Student: The target is Mu-like prophage FluMu protein gp41, from Alphaproteobacteria: MAALETIKFVLNNHRRVYVGYSSEKSRSYDVQEKTAKSIVASSKNNQTPDEKDVELIAPLAEIRSITVIEMAQTILTKARKADRAIAKCENIEDLAQRKIAACTTLEELKIFMDAFEQDVQTSLGKL

The starting minibinder is: RRSRRATPEERERLYERLRRRLRRRAREVAEANPALADDPDLEEYASDFYSEAREHLSEIDDLEEAELFFGLVTRTLEGGLKAPAANAADRS

Predicted starting complex, target first:
Amino acid sequence: MAALETIKFVLNNHRRVYVGYSSEKSRSYDVQEKTAKSIVASSKNNQTPDEKDVELIAPLAEIRSITVIEMAQTILTKARKADRAIAKCENIEDLAQRKIAACTTLEELKIFMDAFEQDVQTSLGKL
Amino acid sequence: RRSRRATPEERERLYERLRRRLRRRAREVAEANPALADDPDLEEYASDFYSEAREHLSEIDDLEEAELFFGLVTRTLEGGLKAPAANAADRS
Repeated sequence: MAALETIKFVLNNHRRVYVGYSSEKSRSYDVQEKTAKSIVASSKNNQTPDEKDVELIAPLAEIRSITVIEMAQTILTKARKADRAIAKCENIEDLAQRKIAACTTLEELKIFMDAFEQDVQTSLGKL
Repeated sequence: RRSRRATPEERERLYERLRRRLRRRAREVAEANPALADDPDLEEYASDFYSEAREHLSEIDDLEEAELFFGLVTRTLEGGLKAPAANAADRS
């Protein structure tokens, strides 16, 4: 039981890189994604994006020396990567639960747990 | 039962090792990235990570398991101490 809770602890640490370290940060990411979708949709329809949407991400684009449209596309690309990472973490957790249940000795468990952080990093690096 | 409970002294040694490793990691990140040297988010993350890890490890009664999971917990948190995630566009 402690092993599974520790696996969950590790995966939560990896997930928050993508979902934010706080409720406030997570809400900010959700707002930015919604805003970016609106801007990209307007651009595809040859319409001027909503001024309030532009105001939200223009400072980000300016710092990076890219257009507002390019910034919106970057936000969406990163949001899709985050979605894949979250799904991967769910799959990793399911597999880890089965592996832990199959361990019959502390030595087997130690081998699995010692490799787990690197295995997660490797899996998420393929995103 | 075959498990052995960690004594209060053994737990304090675990927590002290945890604190030292996270402080060392934060210092290493700051040295490798001078722009982060005075970043209040980096120090806040290290402190929050210590509190989270200590709380988790405190739930583990068995000494051998606590030592095993200490290694994994510290490695993942050391990996999590990177540039502060102050900008939503840097969600990776």

Tutor: None of these binders has been made or tested, so every structure and binding effect is a prediction.

Student: Is the E52L variant a stronger binder?

Tutor: No, it is predicted to be weaker. In the binder's second helix, E52 rests against target F9 and forms a salt bridge with target R16. Leucine keeps the F9 contact but has no charge to pair with arginine, which probably explains the loss.

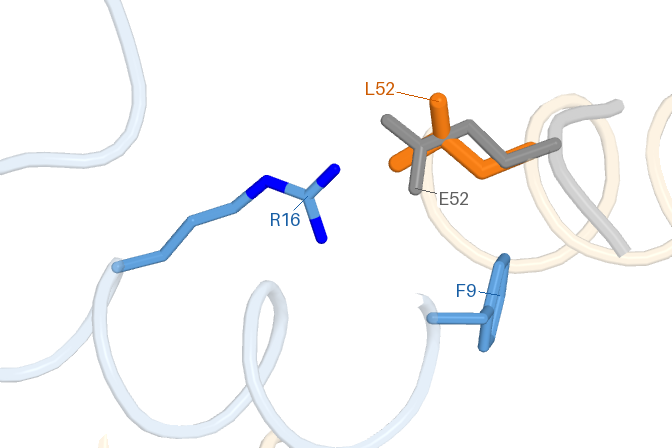
E52L is shown with the old side chain in gray, the new one in orange, and target F9 and R16 in blue. Only one of the repeated predictions is pictured each time, with dashes for its possible hydrogen bonds; the description keeps to bonds found in a majority of the models.

Student: Could G80M boost binding to the target?

Tutor: No, predicted binding drops sharply. G80, in the binder's third helix, only grazes target N13 and Y21. Methionine presses against N13, while binder T76 loses its hydrogen bonds to that residue and its contact with target F9. The added bulk seems to disturb T76, outweighing a new salt bridge from binder R75 to target D114.

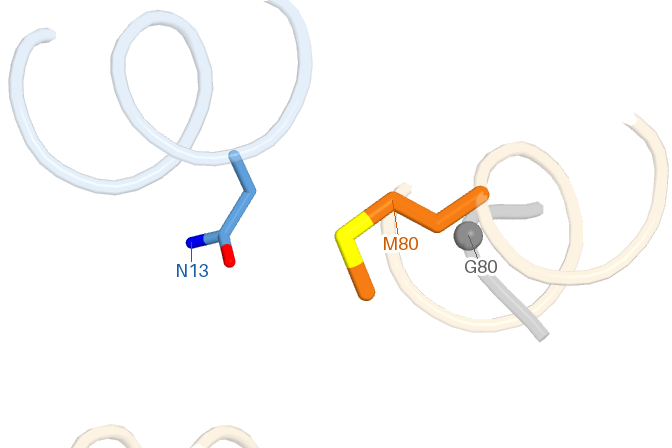
G80M is shown beside target N13.

Student: Does A86P tend to improve or spoil binding?

Tutor: It is predicted to improve it, making this the best design so far. A86, in the binder's tail loop, has no lasting target contact, whereas P86 makes a backbone hydrogen bond to target K25. Its neighbors gain hydrogen bonds too: binder A85 to target Y29, and binder N87 and A88 to target Q32. Proline restricts the backbone and may hold the tail in a shape that fits.

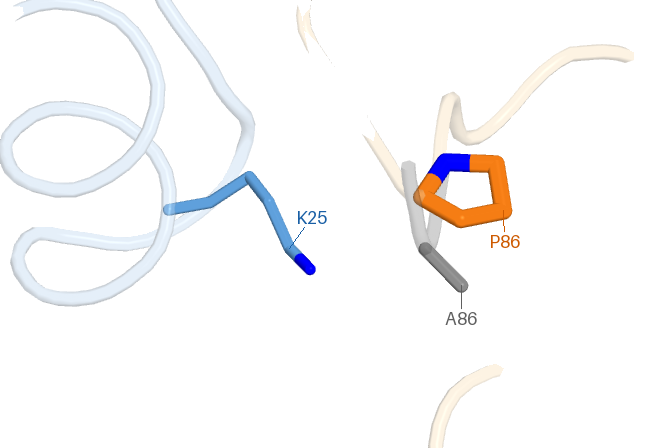
A86P is shown beside target K25.

Student: Assuming a variant adding L68F and F69W were built, would it beat the A86P design?

Tutor: Probably not; it is expected to fall far short. In the binder's third helix, L68 lies against target K110, and F69 against target A2, A3, T6 and M113. The larger rings may not fit, but the variant cannot be placed reliably on the target, so that is only a guess.

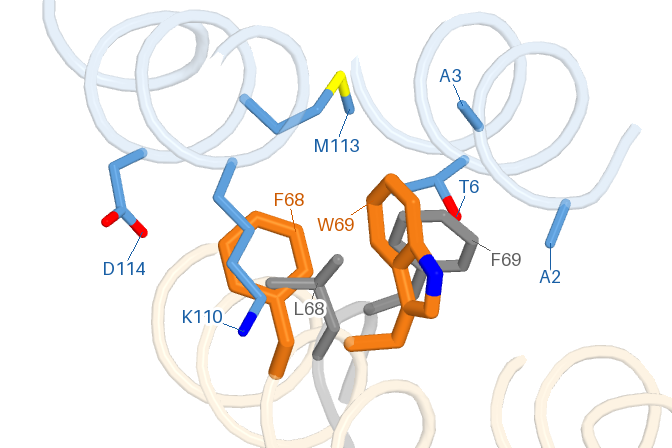
L68F and F69W are shown with target A2, A3, T6, K110, M113 and D114.

Student: Is the A86P design improved by T76S with P84L?

Tutor: It appears not; modelled binding is much worse. Binder T76, in the third helix, touches target F9, V10 and N13 and hydrogen-bonds to N13 and E117. Serine, a methyl group smaller, keeps only V10. In the binder's tail, L84 sits against target Y21, which proline only brushed, and the binder shifts position. I suspect the lost threonine contacts, though the substitutions are not separated.

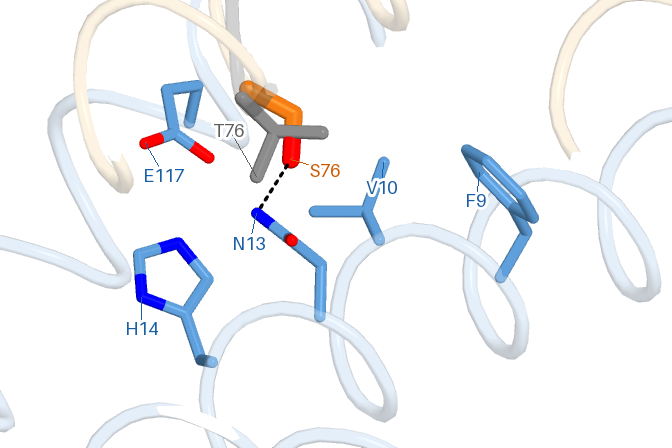
T76S is shown with target F9, V10, N13, H14 and E117.

Student: Is the variant with E65D and L77Q a stronger binder?

Tutor: No, it is predicted to be far weaker. Both sit in the binder's third helix. E65D gives up only a faint touch on target A2. L77 lies against target F9 and N13, but glutamine leaves both and merely grazes target Q118 and Q121. Losing a hydrophobic partner for the F9 ring is the likelier cause.

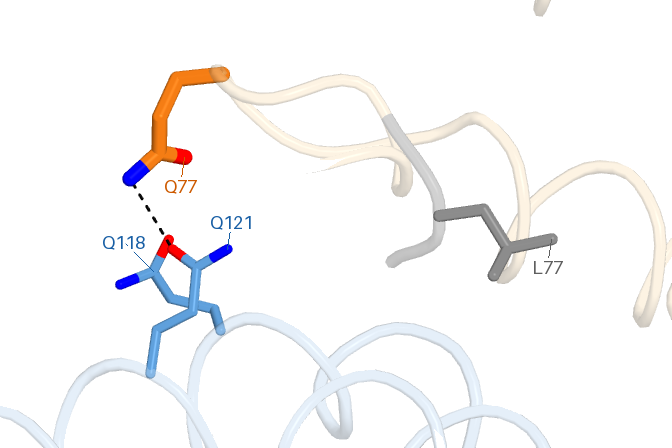
L77Q is shown with target Q118 and Q121, the old binder laid onto the new pose.

Student: Could A89L with S92W boost binding?

Tutor: No, the pair is expected to reduce it. Binder position 89 makes only glancing contacts either way. At the tail's tip, tryptophan reaches target Y29, Q32, I75 and K78 and adds hydrogen bonds, where serine hardly engaged. However, binder G80, A85 and P86 lose their backbone hydrogen bonds to the target, which may cost more than the large ring gains.

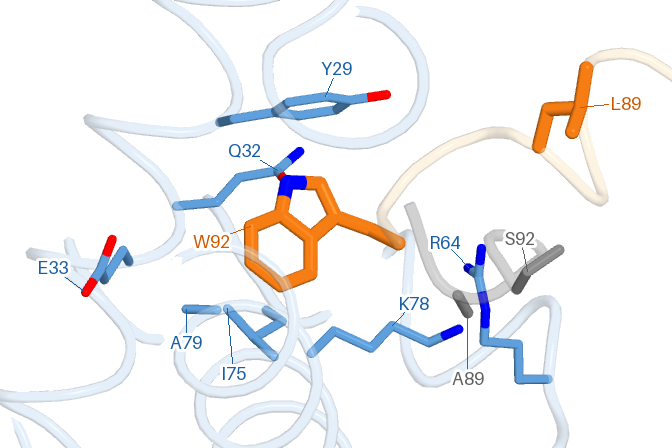
A89L and S92W are shown with target Y29, Q32, R64, I75 and K78, the old binder laid onto the new pose.

Student: Can you tell me whether F49H with F69L tends to improve or spoil binding?

Tutor: The pair is predicted to spoil it badly. Binder F49, in the second helix, touches target R16 and Y21, while histidine keeps only Y21. Leucine at binder position 69 retains target A2, A3 and T6 but loses M113. Either phenylalanine, or both, may be needed for its broad nonpolar surface.

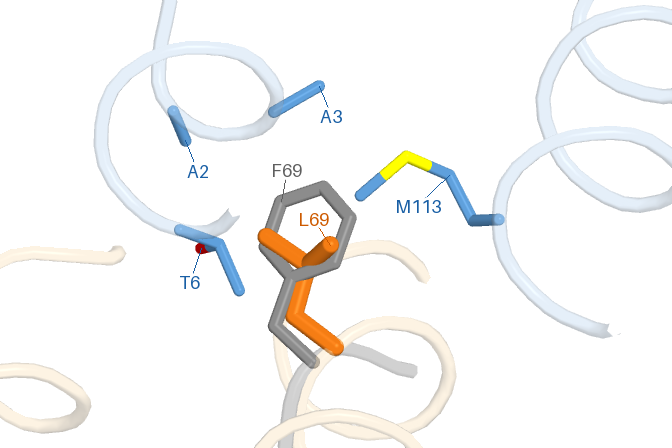
F69L is shown with target A2, A3, T6 and M113.

Student: If the A83Q variant were built, would it beat the best design so far?

Tutor: Probably not; its computed binding falls short. Neither alanine nor glutamine at this tail position holds a contact with the target. Farther along, target Y18 trades binder R91 for S92 as a partner, but the contacts do not clearly explain the decline.

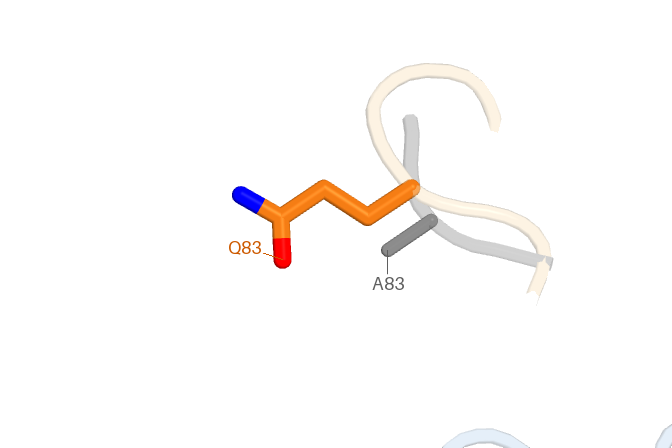
A83Q is shown with no target residue close enough to draw.

Student: Is the binder improved by P84H with A85M?

Tutor: It appears not; predicted binding worsens greatly. Histidine meets target Y21 more fully than proline did, but methionine loses alanine's backbone hydrogen bond to target Y29. The bonds from binder P86 to target K25 and binder N87 to target Q32 also disappear. The pair seems to undo much of the tail arrangement that came with A86P.

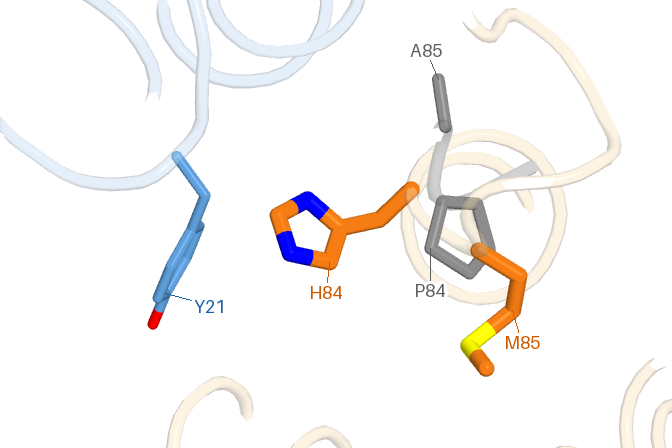
P84H and A85M are shown with target Y21, the old binder laid onto the new pose.

Student: Is the N87V variant a stronger binder?

Tutor: No, it is modelled as much weaker. Binder N87 hydrogen-bonds to target Q32 and rests on target L60. Valine's side chain cannot make that bond and only skims target K25. Binder G80 and A85 lose backbone bonds as well, suggesting that asparagine helps position the tail.

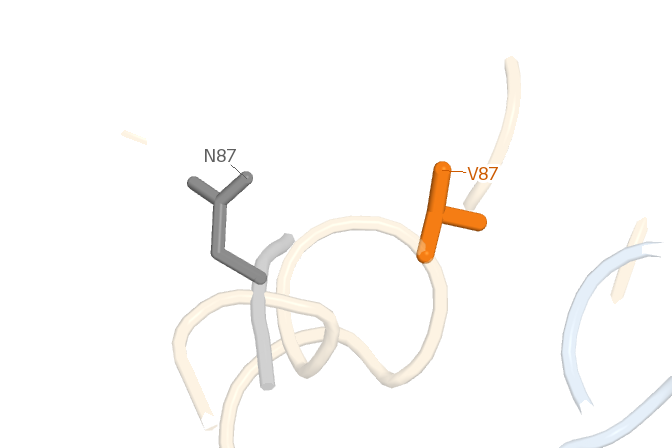
N87V is shown with the old binder laid onto the new pose and no target residue close enough to draw.

Student: Could V73W with A89Q strengthen binding?

Tutor: No, predicted binding falls steeply. Binder V73, in the third helix, sits against target F9, while binder A89 makes only light contacts. Tryptophan may be too large beside F9, but the variant has no dependable bound structure to show which substitution is responsible.

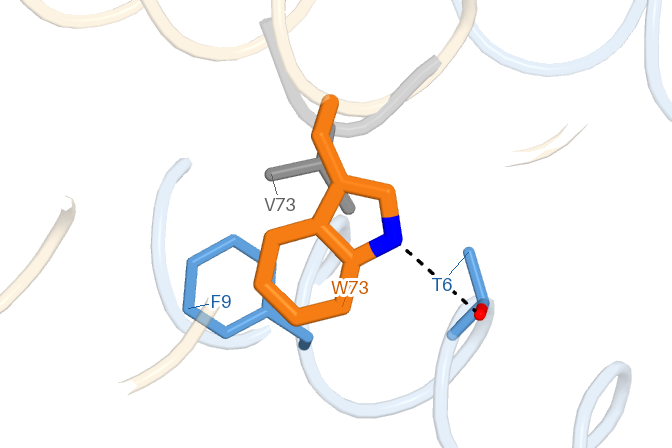
V73W is shown with target T6 and F9.

Student: Does T76S with N87T tend to help or harm binding?

Tutor: It is predicted to harm it severely. Serine keeps target V10 and a hydrogen bond to N13 but loses F9 and E117. Binder T87 stays against target L60 and hydrogen-bonds to target R64 instead of Q32. Binder F49 also moves from target R16 and Y21 to F9 and N13, so the damage may come from a wider rearrangement.

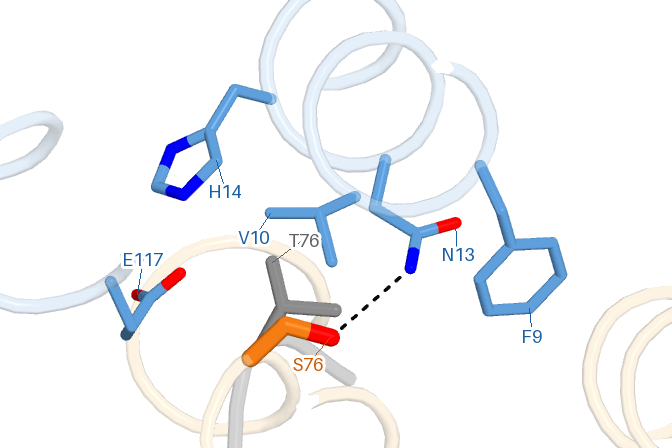
T76S is shown among target F9, V10, N13, H14 and E117.

Student: Assuming T76S were combined with A88L, would that beat the best design so far?

Tutor: Probably not; it is expected to bind far less well. Leucine keeps the tail alanine's contacts with target Y29 and Q32 and adds E33 and I75, but serine again holds only target V10. Every design with T76S fares much worse, which points toward threonine's importance, although that substitution never appears alone.

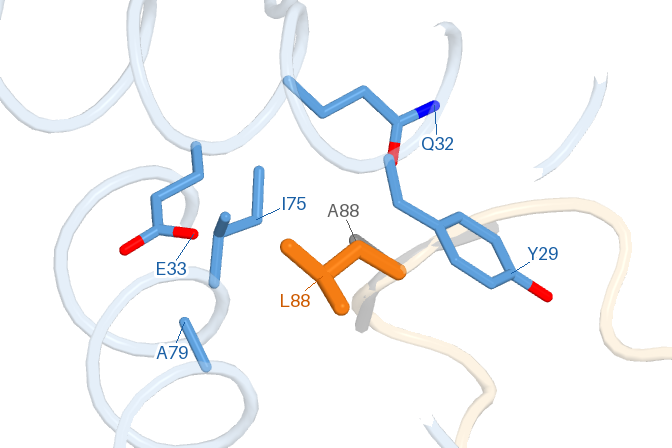
A88L is shown with target Y29, Q32, E33, I75 and A79.

Student: Is the binder improved by L68E?

Tutor: It appears not; computed binding is far worse. Binder L68 lies against target K110, and glutamate makes a salt bridge with it instead. Meanwhile, binder H56 loses its hydrogen bond to target T6, and binder F49 leaves target R16 and Y21. Lysine has a long nonpolar stem, and hydrophobic contact here seems worth more than pairing with its charge.

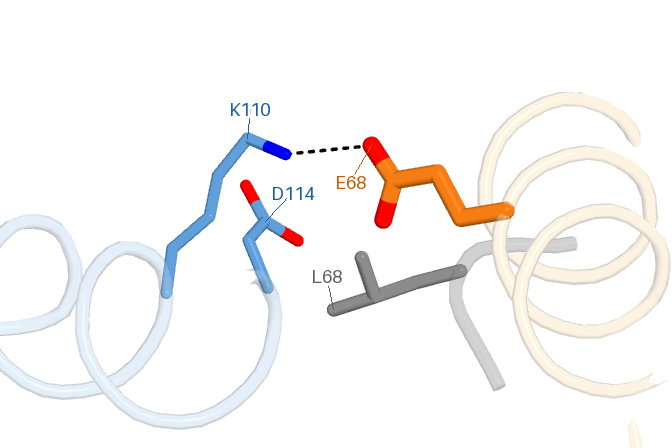
L68E is shown with target K110 and D114.

Student: Does F49V with L77V make a stronger binder?

Tutor: No, the prediction is a weaker one. Binder V49 no longer reaches target R16 or Y21, and binder V77 keeps target F9 but loses N13. Binder T76 also loses its hydrogen bonds to N13. Valine is still hydrophobic, but it may be too short at one or both positions.

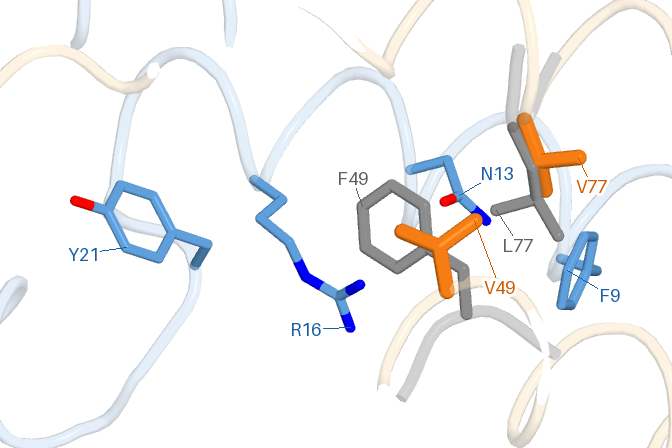
F49V and L77V are shown with target F9, N13, R16 and Y21.

Student: Could G79W with S92P boost binding?

Tutor: Yes, the pair is predicted to boost it and is kept alongside A86P. Binder G79, in the third helix, has no stable contact, whereas tryptophan lies against target H14, V17 and Q121. Proline settles onto target V17 and Y18, which serine only brushed. Binder A88 gains backbone bonds to target K25 and Y29, though binder G80 loses its bond to target Y21. Both new side chains plausibly help by covering nonpolar surface, so neither can take the credit alone.

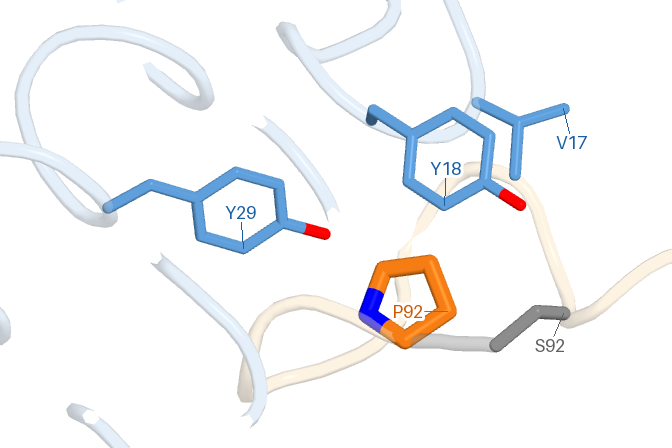
S92P is shown with target V17, Y18 and Y29.

Student: Which design is best overall?

Tutor: The one carrying G79W, A86P and S92P, which is predicted to bind far better than the start, with a confidently modelled interface: RRSRRATPEERERLYERLRRRLRRRAREVAEANPALADDPDLEEYASDFYSEAREHLSEIDDLEEAELFFGLVTRTLEWGLKAPAPNAADRP

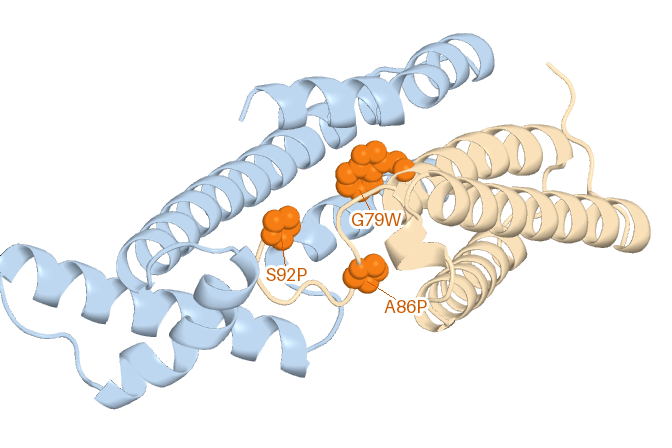
The final complex is shown with the target in pale blue, the binder in pale orange, and the side chains changed by G79W, A86P and S92P as orange spheres.

Student: What does this target want from a binder?

Tutor: The predictions favor a closely fitted hydrophobic face on the binder's third helix. Binder L68, F69 and L72 cover the area around target T6 and M113, while binder V73 and L77 meet target F9. Threonine at binder position 76 appears to suit target N13 and E117, combining hydrogen bonds with nonpolar contact. On the second helix, the favored residues are an aromatic F49 against target Y21, an acidic E52 facing target R16, and H56 hydrogen-bonding to target T6.

In the binder's tail, they favor proline at 86 and asparagine at 87, with D90 pairing with target R64 and K78, and R91 with target D30 and E33. Binder W79 and P92, taken together, extend the interface around target V17.

They argue against removing the binder's charge at 52, adding a negative one at 68, or putting bulk at 80. Less certainly, since those substitutions come in pairs, they also disfavor shrinking 49, 76 or 77, resizing 69 and enlarging 73. New contacts generally bring no predicted gain when they disturb T76 or strip the tail of its hydrogen bonds.